The sulfur carrier subunit of molybdopterin synthase, here from Bacillales, offers an antibody two surfaces side by side. One is a loop crowded with acids: E54, D57, D58 and E59, with E30 and D66 nearby. The other is a greasy patch built from V47, M48, F55, I71, P72 and P73. A binder has to answer the negative charge, fill the patch, and repay every polar group that loses water on binding.

The binder is an antibody Fv, with a heavy and a light chain. Structures and changes in binding alike are computed here; none is measured. Each step makes one or two substitutions in the baseline, the best design so far, and the baseline moves only when a variant is predicted to bind better. Numbering runs straight along each chain rather than following an antibody scheme.

Target sequence: MIKVLFFAHLKDAVGNEKVSVEETGWTVAELKNKMATDYGLEELNTVMTAVNEEFADDETVLSDGDTVAFIPPVSGG

Starting binder, heavy then light: VH: QVQLVQSGAEVAKPGTSVKLSCKASGYFSTSNKFQWVKQRPGQGLEWIGTINVDFGITGYAQKFQGKATLTADKSSKTVYMHLSSLASEDSAVYYCARLVTYGVVPYSYWGQGTSVTVSS VL: DIVMTQSHLSMSTSLGDPVSITCKASQDVRLNVAWYQQKPGQSPRRLIYSAYRRDIGVPDRFTGSGAGTDFTFTISSVQAEDLAVYYCQQHRRTPRTFGGGTKLEIK

Co-folded model of the target and the binder:
Amino acid sequence: MIKVLFFAHLKDAVGNEKVSVEETGWTVAELKNKMATDYGLEELNTVMTAVNEEFADDETVLSDGDTVAFIPPVSGG
Amino acid sequence: QVQLVQSGAEVAKPGTSVKLSCKASGYFSTSNKFQWVKQRPGQGLEWIGTINVDFGITGYAQKFQGKATLTADKSSKTVYMHLSSLASEDSAVYYCARLVTYGVVPYSYWGQGTSVTVSS
Amino acid sequence: DIVMTQSHLSMSTSLGDPVSITCKASQDVRLNVAWYQQKPGQSPRRLIYSAYRRDIGVPDRFTGSGAGTDFTFTISSVQAEDLAVYYCQQHRRTPRTFGGGTKLEIK
Repeated sequence: MIKVLFFAHLKDAVGNEKVSVEETGWTVAELKNKMATDYGLEELNTVMTAVNEEFADDETVLSDGDTVAFIPPVSGG
Repeated sequence: QVQLVQSGAEVAKPGTSVKLSCKASGYFSTSNKFQWVKQRPGQGLEWIGTINVDFGITGYAQKFQGKATLTADKSSKTVYMHLSSLASEDSAVYYCARLVTYGVVPYSYWGQGTSVTVSS
Repeated sequence: DIVMTQSHLSMSTSLGDPVSITCKASQDVRLNVAWYQQKPGQSPRRLIYSAYRRDIGVPDRFTGSGAGTDFTFTISSVQAEDLAVYYCQQHRRTPRTFGGGTKLEIK
């Protein structure tokens, strides 16, 4: 299970500050696509991503127990 | 399509500095992460550092902290690497690279490289 | 820093033969390994990311395998255009360190 944390205006858009995802072995890019599809989030293509409090790129592979944070740009929007 | 065009070759004296540029053309709005890589003649690739242009966040390999400084000009779609206190071991080709994701597929685009020669 | 070690500096092979290049990480990198090809006089090109995934436009003769600390890059049938140096890179942690490279020579 992967925990996804949404920061700033993203948590308002999702209606929650965190969600759980059961799929493992996905890349960050695949997780972003799933979250964008599930919650109608287009801005996930520009967020900063952290996995277990370390900055991660779209090709980073996620494992069971990982925590993923999506942090939008400071301009907030 | 994305292209990265790097600045021209540099010849510099020891103890001086140079500023290399890497200009992105084409689509720029999805991912603004750039990386820099060093390659000495006949040697392998060394990762220098990264810059996220949107957040102004940089990260460096410890070997390059204090040697390399990454900056960006978002309006001109250009990233820069400043190399300070040049020495002979800084003579190398320097590549910039950009990671861009389209859908779920990440792409890796590389500049043509900039040769830096530090001559006594 | 995570050290990536490629035990062979060079390998010779014949056209049509398979070849495998290995890479060992000093720490567990899970599946976070990429493989790069650098042909003479050219910029590096990423072929494989996330241990197994081919970049777009990369022929299926190029495959990756491994997990944890031990990784393998395989060319199933070597072609003339595969003359290059091949580098592994871990992408789990900054700095995203490269292996020392393995030069593939075609007999």

The first step is heavy S31D, in CDR-H1. In the baseline, S31 only grazes target N45. For the S31D variant, the predicted binding affinity holds steady, so the baseline stays. D31 now shares a hydrogen bond with N45, backbone to backbone. Such a bond does not use the new carboxylate, which may be why the added charge brings little.

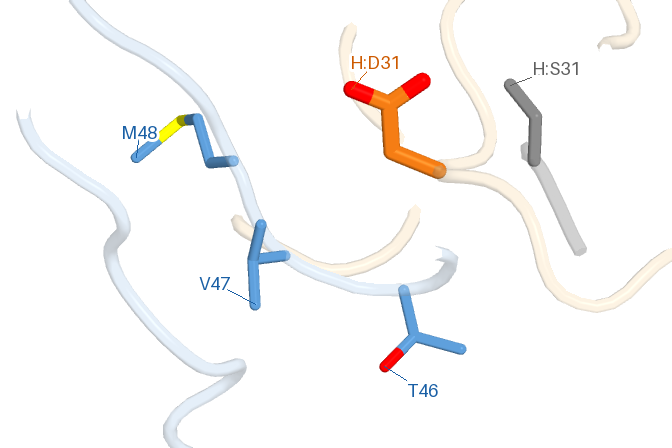
Heavy S31D beside target T46, V47 and M48, with the old side chain gray, the new one orange and the target's residues blue. The close-ups each come from a single predicted structure, whose polar contacts are dashed; only those that persist from model to model count as bonds in the text.

The next step pairs heavy S29K, in CDR-H1, with heavy L99S, in CDR-H3. S29 has no lasting contact with the target, while L99 rests against target D57. With S29K and L99S together, binding is predicted to improve over the baseline, and both are carried forward. S99 hydrogen-bonds to target E59, and K29 makes only glancing contact with target N45 and T46. A small polar side chain probably suits this acidic loop better than a greasy one, though the pair leaves each share unsettled.

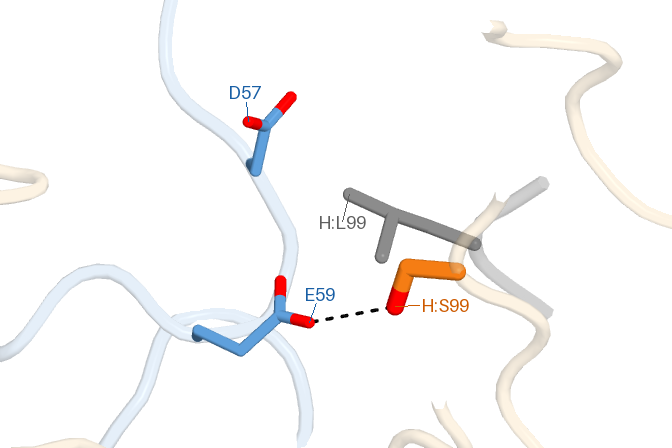
Heavy L99S near target D57 and E59.

Now heavy V104T, in CDR-H3. V104 lies against target E30 and N33. The V104T variant is thought to leave this binder just as able to bind the target, and the baseline stays. T104 covers the same two residues. Valine and threonine are close in size, which likely explains the tie.

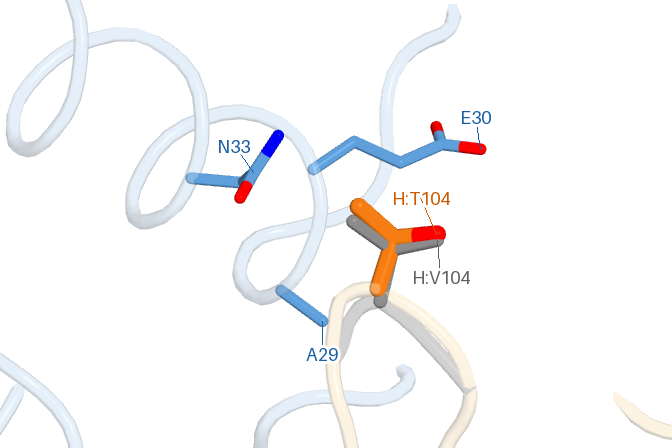
Heavy V104T against target A29, E30 and N33.

The following step joins heavy Q35N, in CDR-H1, to heavy P106Y, in CDR-H3. Q35 has a marginal contact with target D57, and P106 sits against target E59. The target is predicted to associate with this double variant far less readily than with the baseline, which is kept. The model cannot place either new side chain with confidence, so there are no contacts to interpret. The much larger tyrosine may crowd its surroundings, but the two substitutions are not separated.

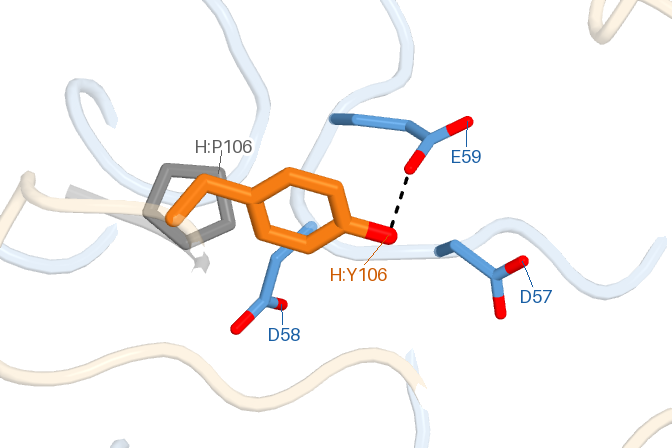
Heavy P106Y facing target D57, D58 and E59.

Position 106 returns alone as heavy P106V, with proline again the residue that covers target E59. Introducing P106V into the binder is predicted to leave its affinity for the target essentially unchanged, so proline stays. V106 touches both D58 and E59, and heavy K33 gains a hydrogen bond to the backbone of target A56. Meanwhile light R46 loses its packing on E59, and light R53 its hydrogen bond to the backbone of G25. These gains and losses may simply offset one another.

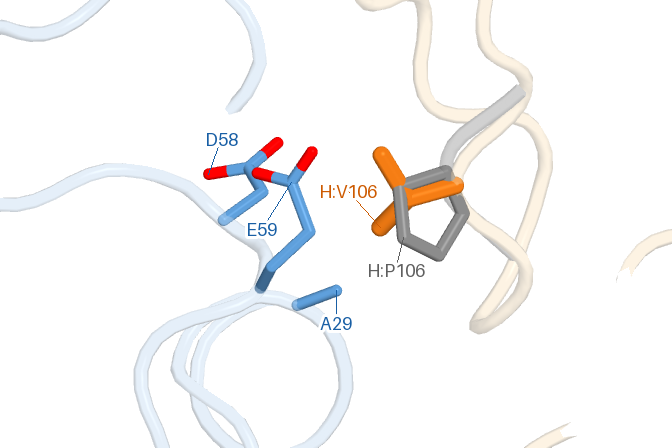
Heavy P106V alongside target A29, D58 and E59.

Attention turns to the light chain with N32S, in CDR-L1. The N32 side chain hydrogen-bonds to the backbone of target V61. For the N32S variant, the predicted binding affinity declines sharply, and N32 is retained. S32 has no reliable modelled position. Serine is shorter than asparagine, so it may fail to keep that bond.

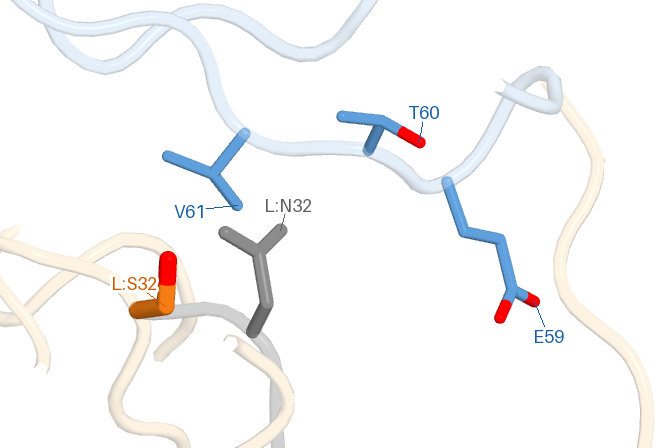
Light N32S by target E59, T60 and V61.

Two heavy-chain substitutions come next: F55L, in CDR-H2, and T101I, in CDR-H3. F55 fills the greasy patch, meeting target V47, M48, P72 and P73, while T101 hydrogen-bonds to target D58. With F55L and T101I together, binding is predicted to deteriorate greatly versus the baseline, which stands. Neither new residue settles into a trustworthy pose. Leucine lacks phenylalanine's flat aromatic ring and isoleucine cannot hydrogen-bond through its side chain, so either change could plausibly hurt; the pair does not say which does.

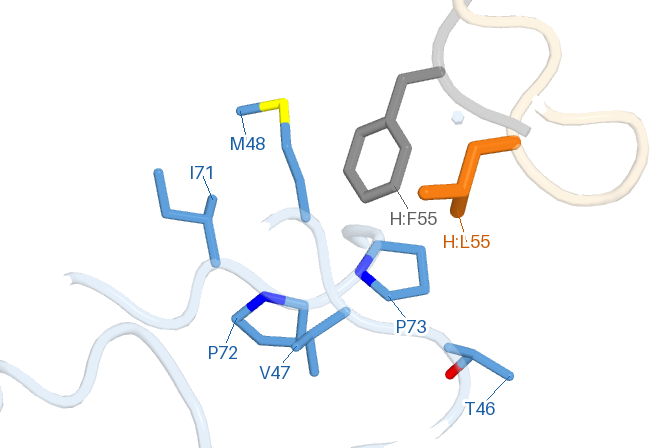
Heavy F55L at the patch of target T46, V47, M48, I71, P72 and P73.

Heavy N52A, in CDR-H2, and heavy V105I, in CDR-H3, are then made together. Neither N52 nor V105 has a lasting contact with the target. The double variant is thought to leave this binder better able to bind the target, and both substitutions join the baseline. Yet A52 and I105 make no steady contact either, so the contacts do not explain the gain.

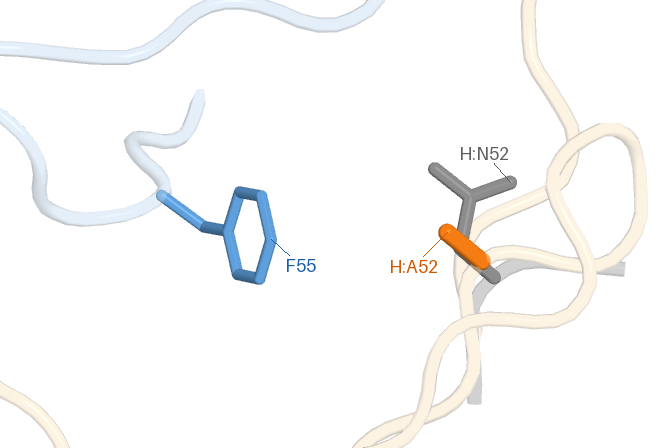
Heavy N52A near target F55.

The next pair is heavy T101S, in CDR-H3, with light N32E, in CDR-L1. T101 hydrogen-bonds to target D58, and N32 to the backbone of target V61. The target is predicted to associate with this variant far less readily than with the baseline, which remains in place. Both bonds survive: S101 still reaches D58, and E32 still reaches V61 while also touching T60. What disappears is light-chain contact elsewhere, by R30 with S63 and by R93 and the T94 backbone with E54. A new negative charge beside an acidic loop is a likely liability, though the T101S change shares the result.

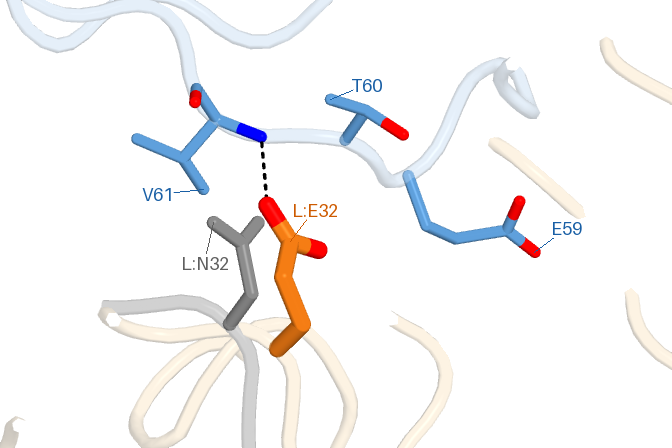
Light N32E beside target E59, T60 and V61.

Light R30N, in CDR-L1, is tested alone. R30 forms a salt bridge with target D66 and both hydrogen-bonds to and packs against target S63. Introducing R30N into the binder is predicted to increase its affinity for the target, and N30 joins the baseline. N30 keeps the hydrogen bond to S63, while light R92 takes up a salt bridge with D66. Light N32 also packs on V61, and light T94 gains a hydrogen bond to E54. Perhaps the smaller side chain suffices here because another arginine answers D66.

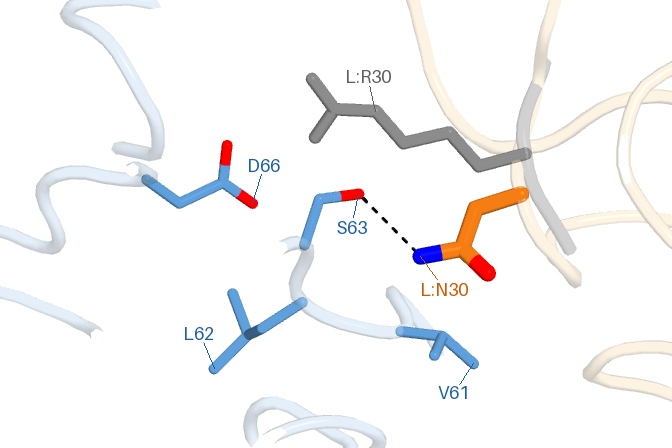
Light R30N among target V61, L62, S63 and D66.

In CDR-L2, the substitution is light R53I. R53 forms a salt bridge with target E30. For the R53I variant, the predicted binding affinity declines, and arginine stays. I53 has no lasting contact with the target. An uncharged, greasy side chain cannot replace the salt bridge, which probably accounts for the loss.

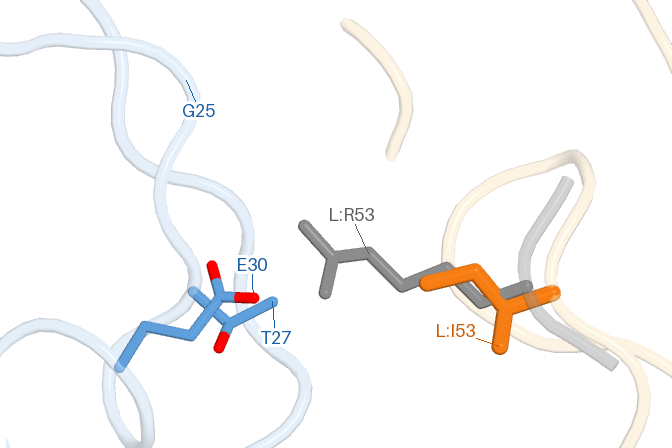
Light R53I near target G25, T27 and E30.

The same position changes again in light R53Y, now with light T94A, in CDR-L3. R53 still pairs with E30, and T94 hydrogen-bonds to target E54 through both its backbone and its side chain. With R53Y and T94A together, binding is predicted to deteriorate versus the baseline, which holds. Y53 hydrogen-bonds to E30, but A94 only brushes E54. Tyrosine offers no positive charge and alanine no side-chain hydrogen bond, so both may contribute.

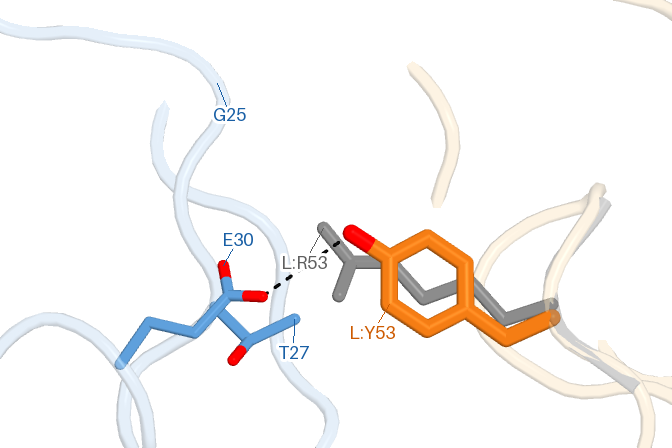
Light R53Y facing target G25, T27 and E30.

Light N30E, in CDR-L1, is next combined with light R92P, in CDR-L3. N30 hydrogen-bonds to target S63, and R92 forms the salt bridge with target D66. The double variant is thought to leave this binder less able to bind the target, so the baseline is unchanged. E30 sits close to D66, like charge facing like, and P92 has only slight contact with F55 and T60. Together the substitutions swap attraction at D66 for probable repulsion.

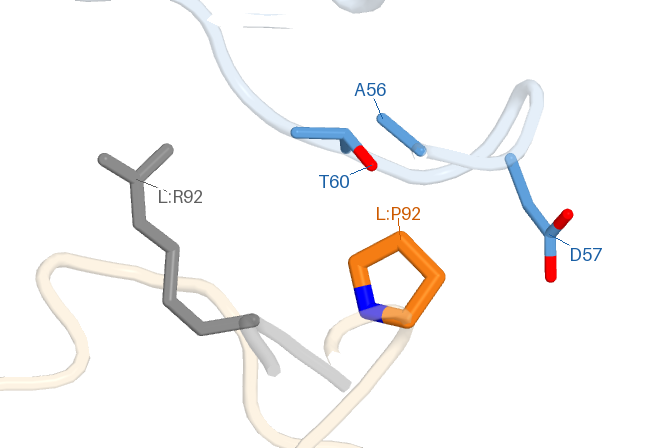
Light R92P with target A56, D57 and T60, the old binder laid onto the new pose.

Heavy K33R, in CDR-H1, exchanges one positive side chain for another. K33 packs on target F55 and forms a salt bridge with target D57. The target is predicted to associate with the K33R variant as readily as with the baseline, and lysine is kept. R33 makes the same two contacts, consistent with positive charge being what counts here.

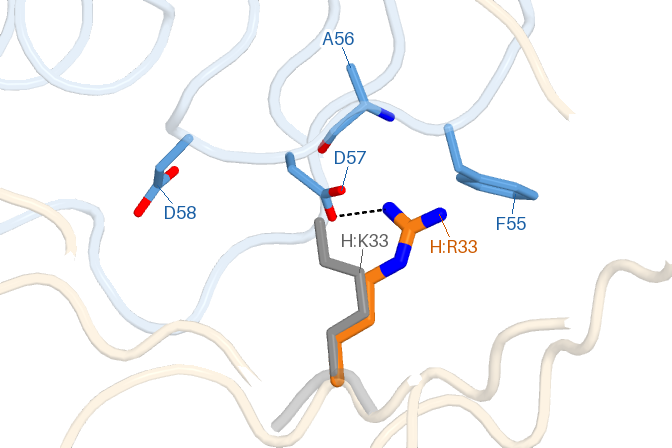
Heavy K33R with target F55, A56, D57 and D58.

Light Y49T, a framework change, is paired with light T94S, in CDR-L3. Y49 lies on target E59, and T94 holds E54 through its backbone and side chain. Introducing both is predicted to decrease the binder's affinity for the target, so neither is adopted. T49 still touches E59, but S94 keeps only the backbone bond. Contacts also vanish between heavy V104 and N33, heavy P106 and E59, and light R93 and E54. The weaker hold on E54 may matter, but the pair cannot show which substitution is responsible.

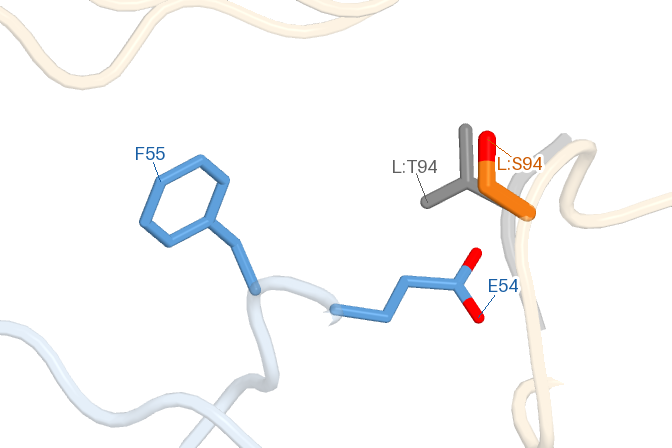
Light T94S by target E54 and F55.

Back in CDR-H1, heavy T30L replaces a residue that merely skims target N45. For the T30L variant, the predicted binding affinity holds steady, and T30 stays. L30 packs more fully on N45, but a greasy side chain against a polar one probably gains little.

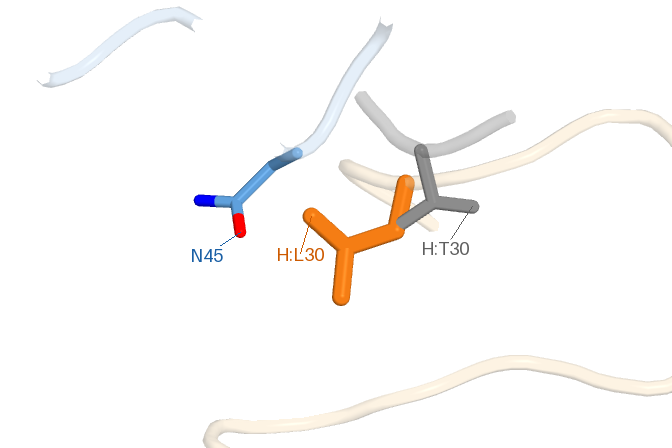
Heavy T30L next to target N45.

Finally, heavy S99Y, in CDR-H3, is combined with light N30R, in CDR-L1. S99 hydrogen-bonds to target E59, and N30 to target S63. With both in place, binding is predicted to deteriorate greatly versus the baseline, which stands. Y99 has only a faint contact with E59. R30 recovers its salt bridge with D66, but light R92 loses its own, and the T94 backbone bond to E54 goes too. Two arginines near one acid may be redundant, though S99Y could equally be at fault.

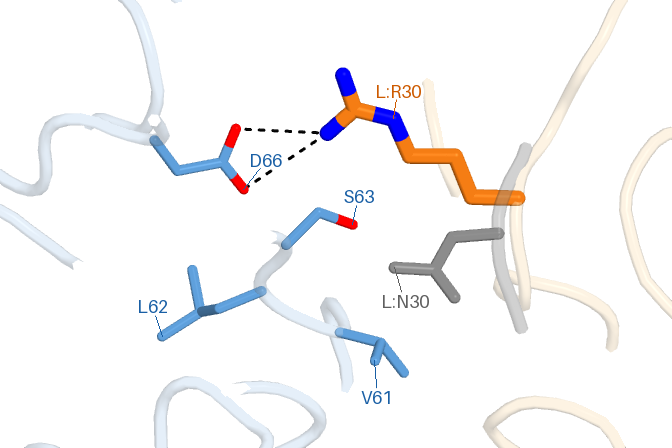
Light N30R near target V61, L62, S63 and D66.

The best design therefore carries heavy S29K, L99S, N52A and V105I, and light R30N. It is predicted to bind far better than the starting binder.

Final binder, heavy then light: VH: QVQLVQSGAEVAKPGTSVKLSCKASGYFKTSNKFQWVKQRPGQGLEWIGTIAVDFGITGYAQKFQGKATLTADKSSKTVYMHLSSLASEDSAVYYCARSVTYGVIPYSYWGQGTSVTVSS VL: DIVMTQSHLSMSTSLGDPVSITCKASQDVNLNVAWYQQKPGQSPRRLIYSAYRRDIGVPDRFTGSGAGTDFTFTISSVQAEDLAVYYCQQHRRTPRTFGGGTKLEIK

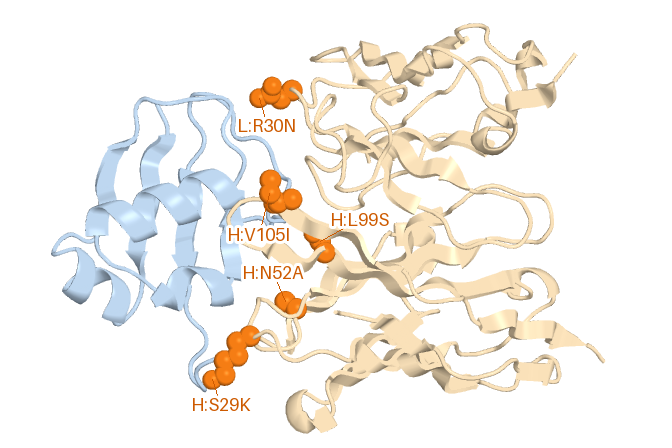
The whole final complex, target pale blue and binder pale orange, with the side chains that differ from the start as orange spheres.

Taken together, the predictions favor a binder that meets this target's acids with well-placed positive charge. Heavy 33 wants a positive side chain, lysine or arginine alike, for D57. Light 53 favors arginine for E30: isoleucine loses ground by itself, and tyrosine does so alongside another change. Light R92 appears to serve D66 well once light 30 is asparagine, so more charge at light 30 is not automatically better.

Polar precision matters as much. Light N32, bonded to the backbone of V61, is the clearest case, since even serine costs a great deal. Light T94 seems worth keeping for E54, and a small hydrogen-bonding residue at heavy 99 looks suited to E59, though both readings rest on paired substitutions. On the greasy patch, heavy F55 supplies the broad aromatic contact, and its loss coincides with a steep predicted drop, again in a pair.

Other positions are forgiving: heavy 30 and 31 tolerate change, heavy 104 accepts valine or threonine, and heavy 106 accepts proline or valine. The predictions advise against removing the charge at light 53 or shortening light N32. With less certainty, they also caution against adding acids at light 30 or 32, or bulky tyrosines at heavy 99 or 106.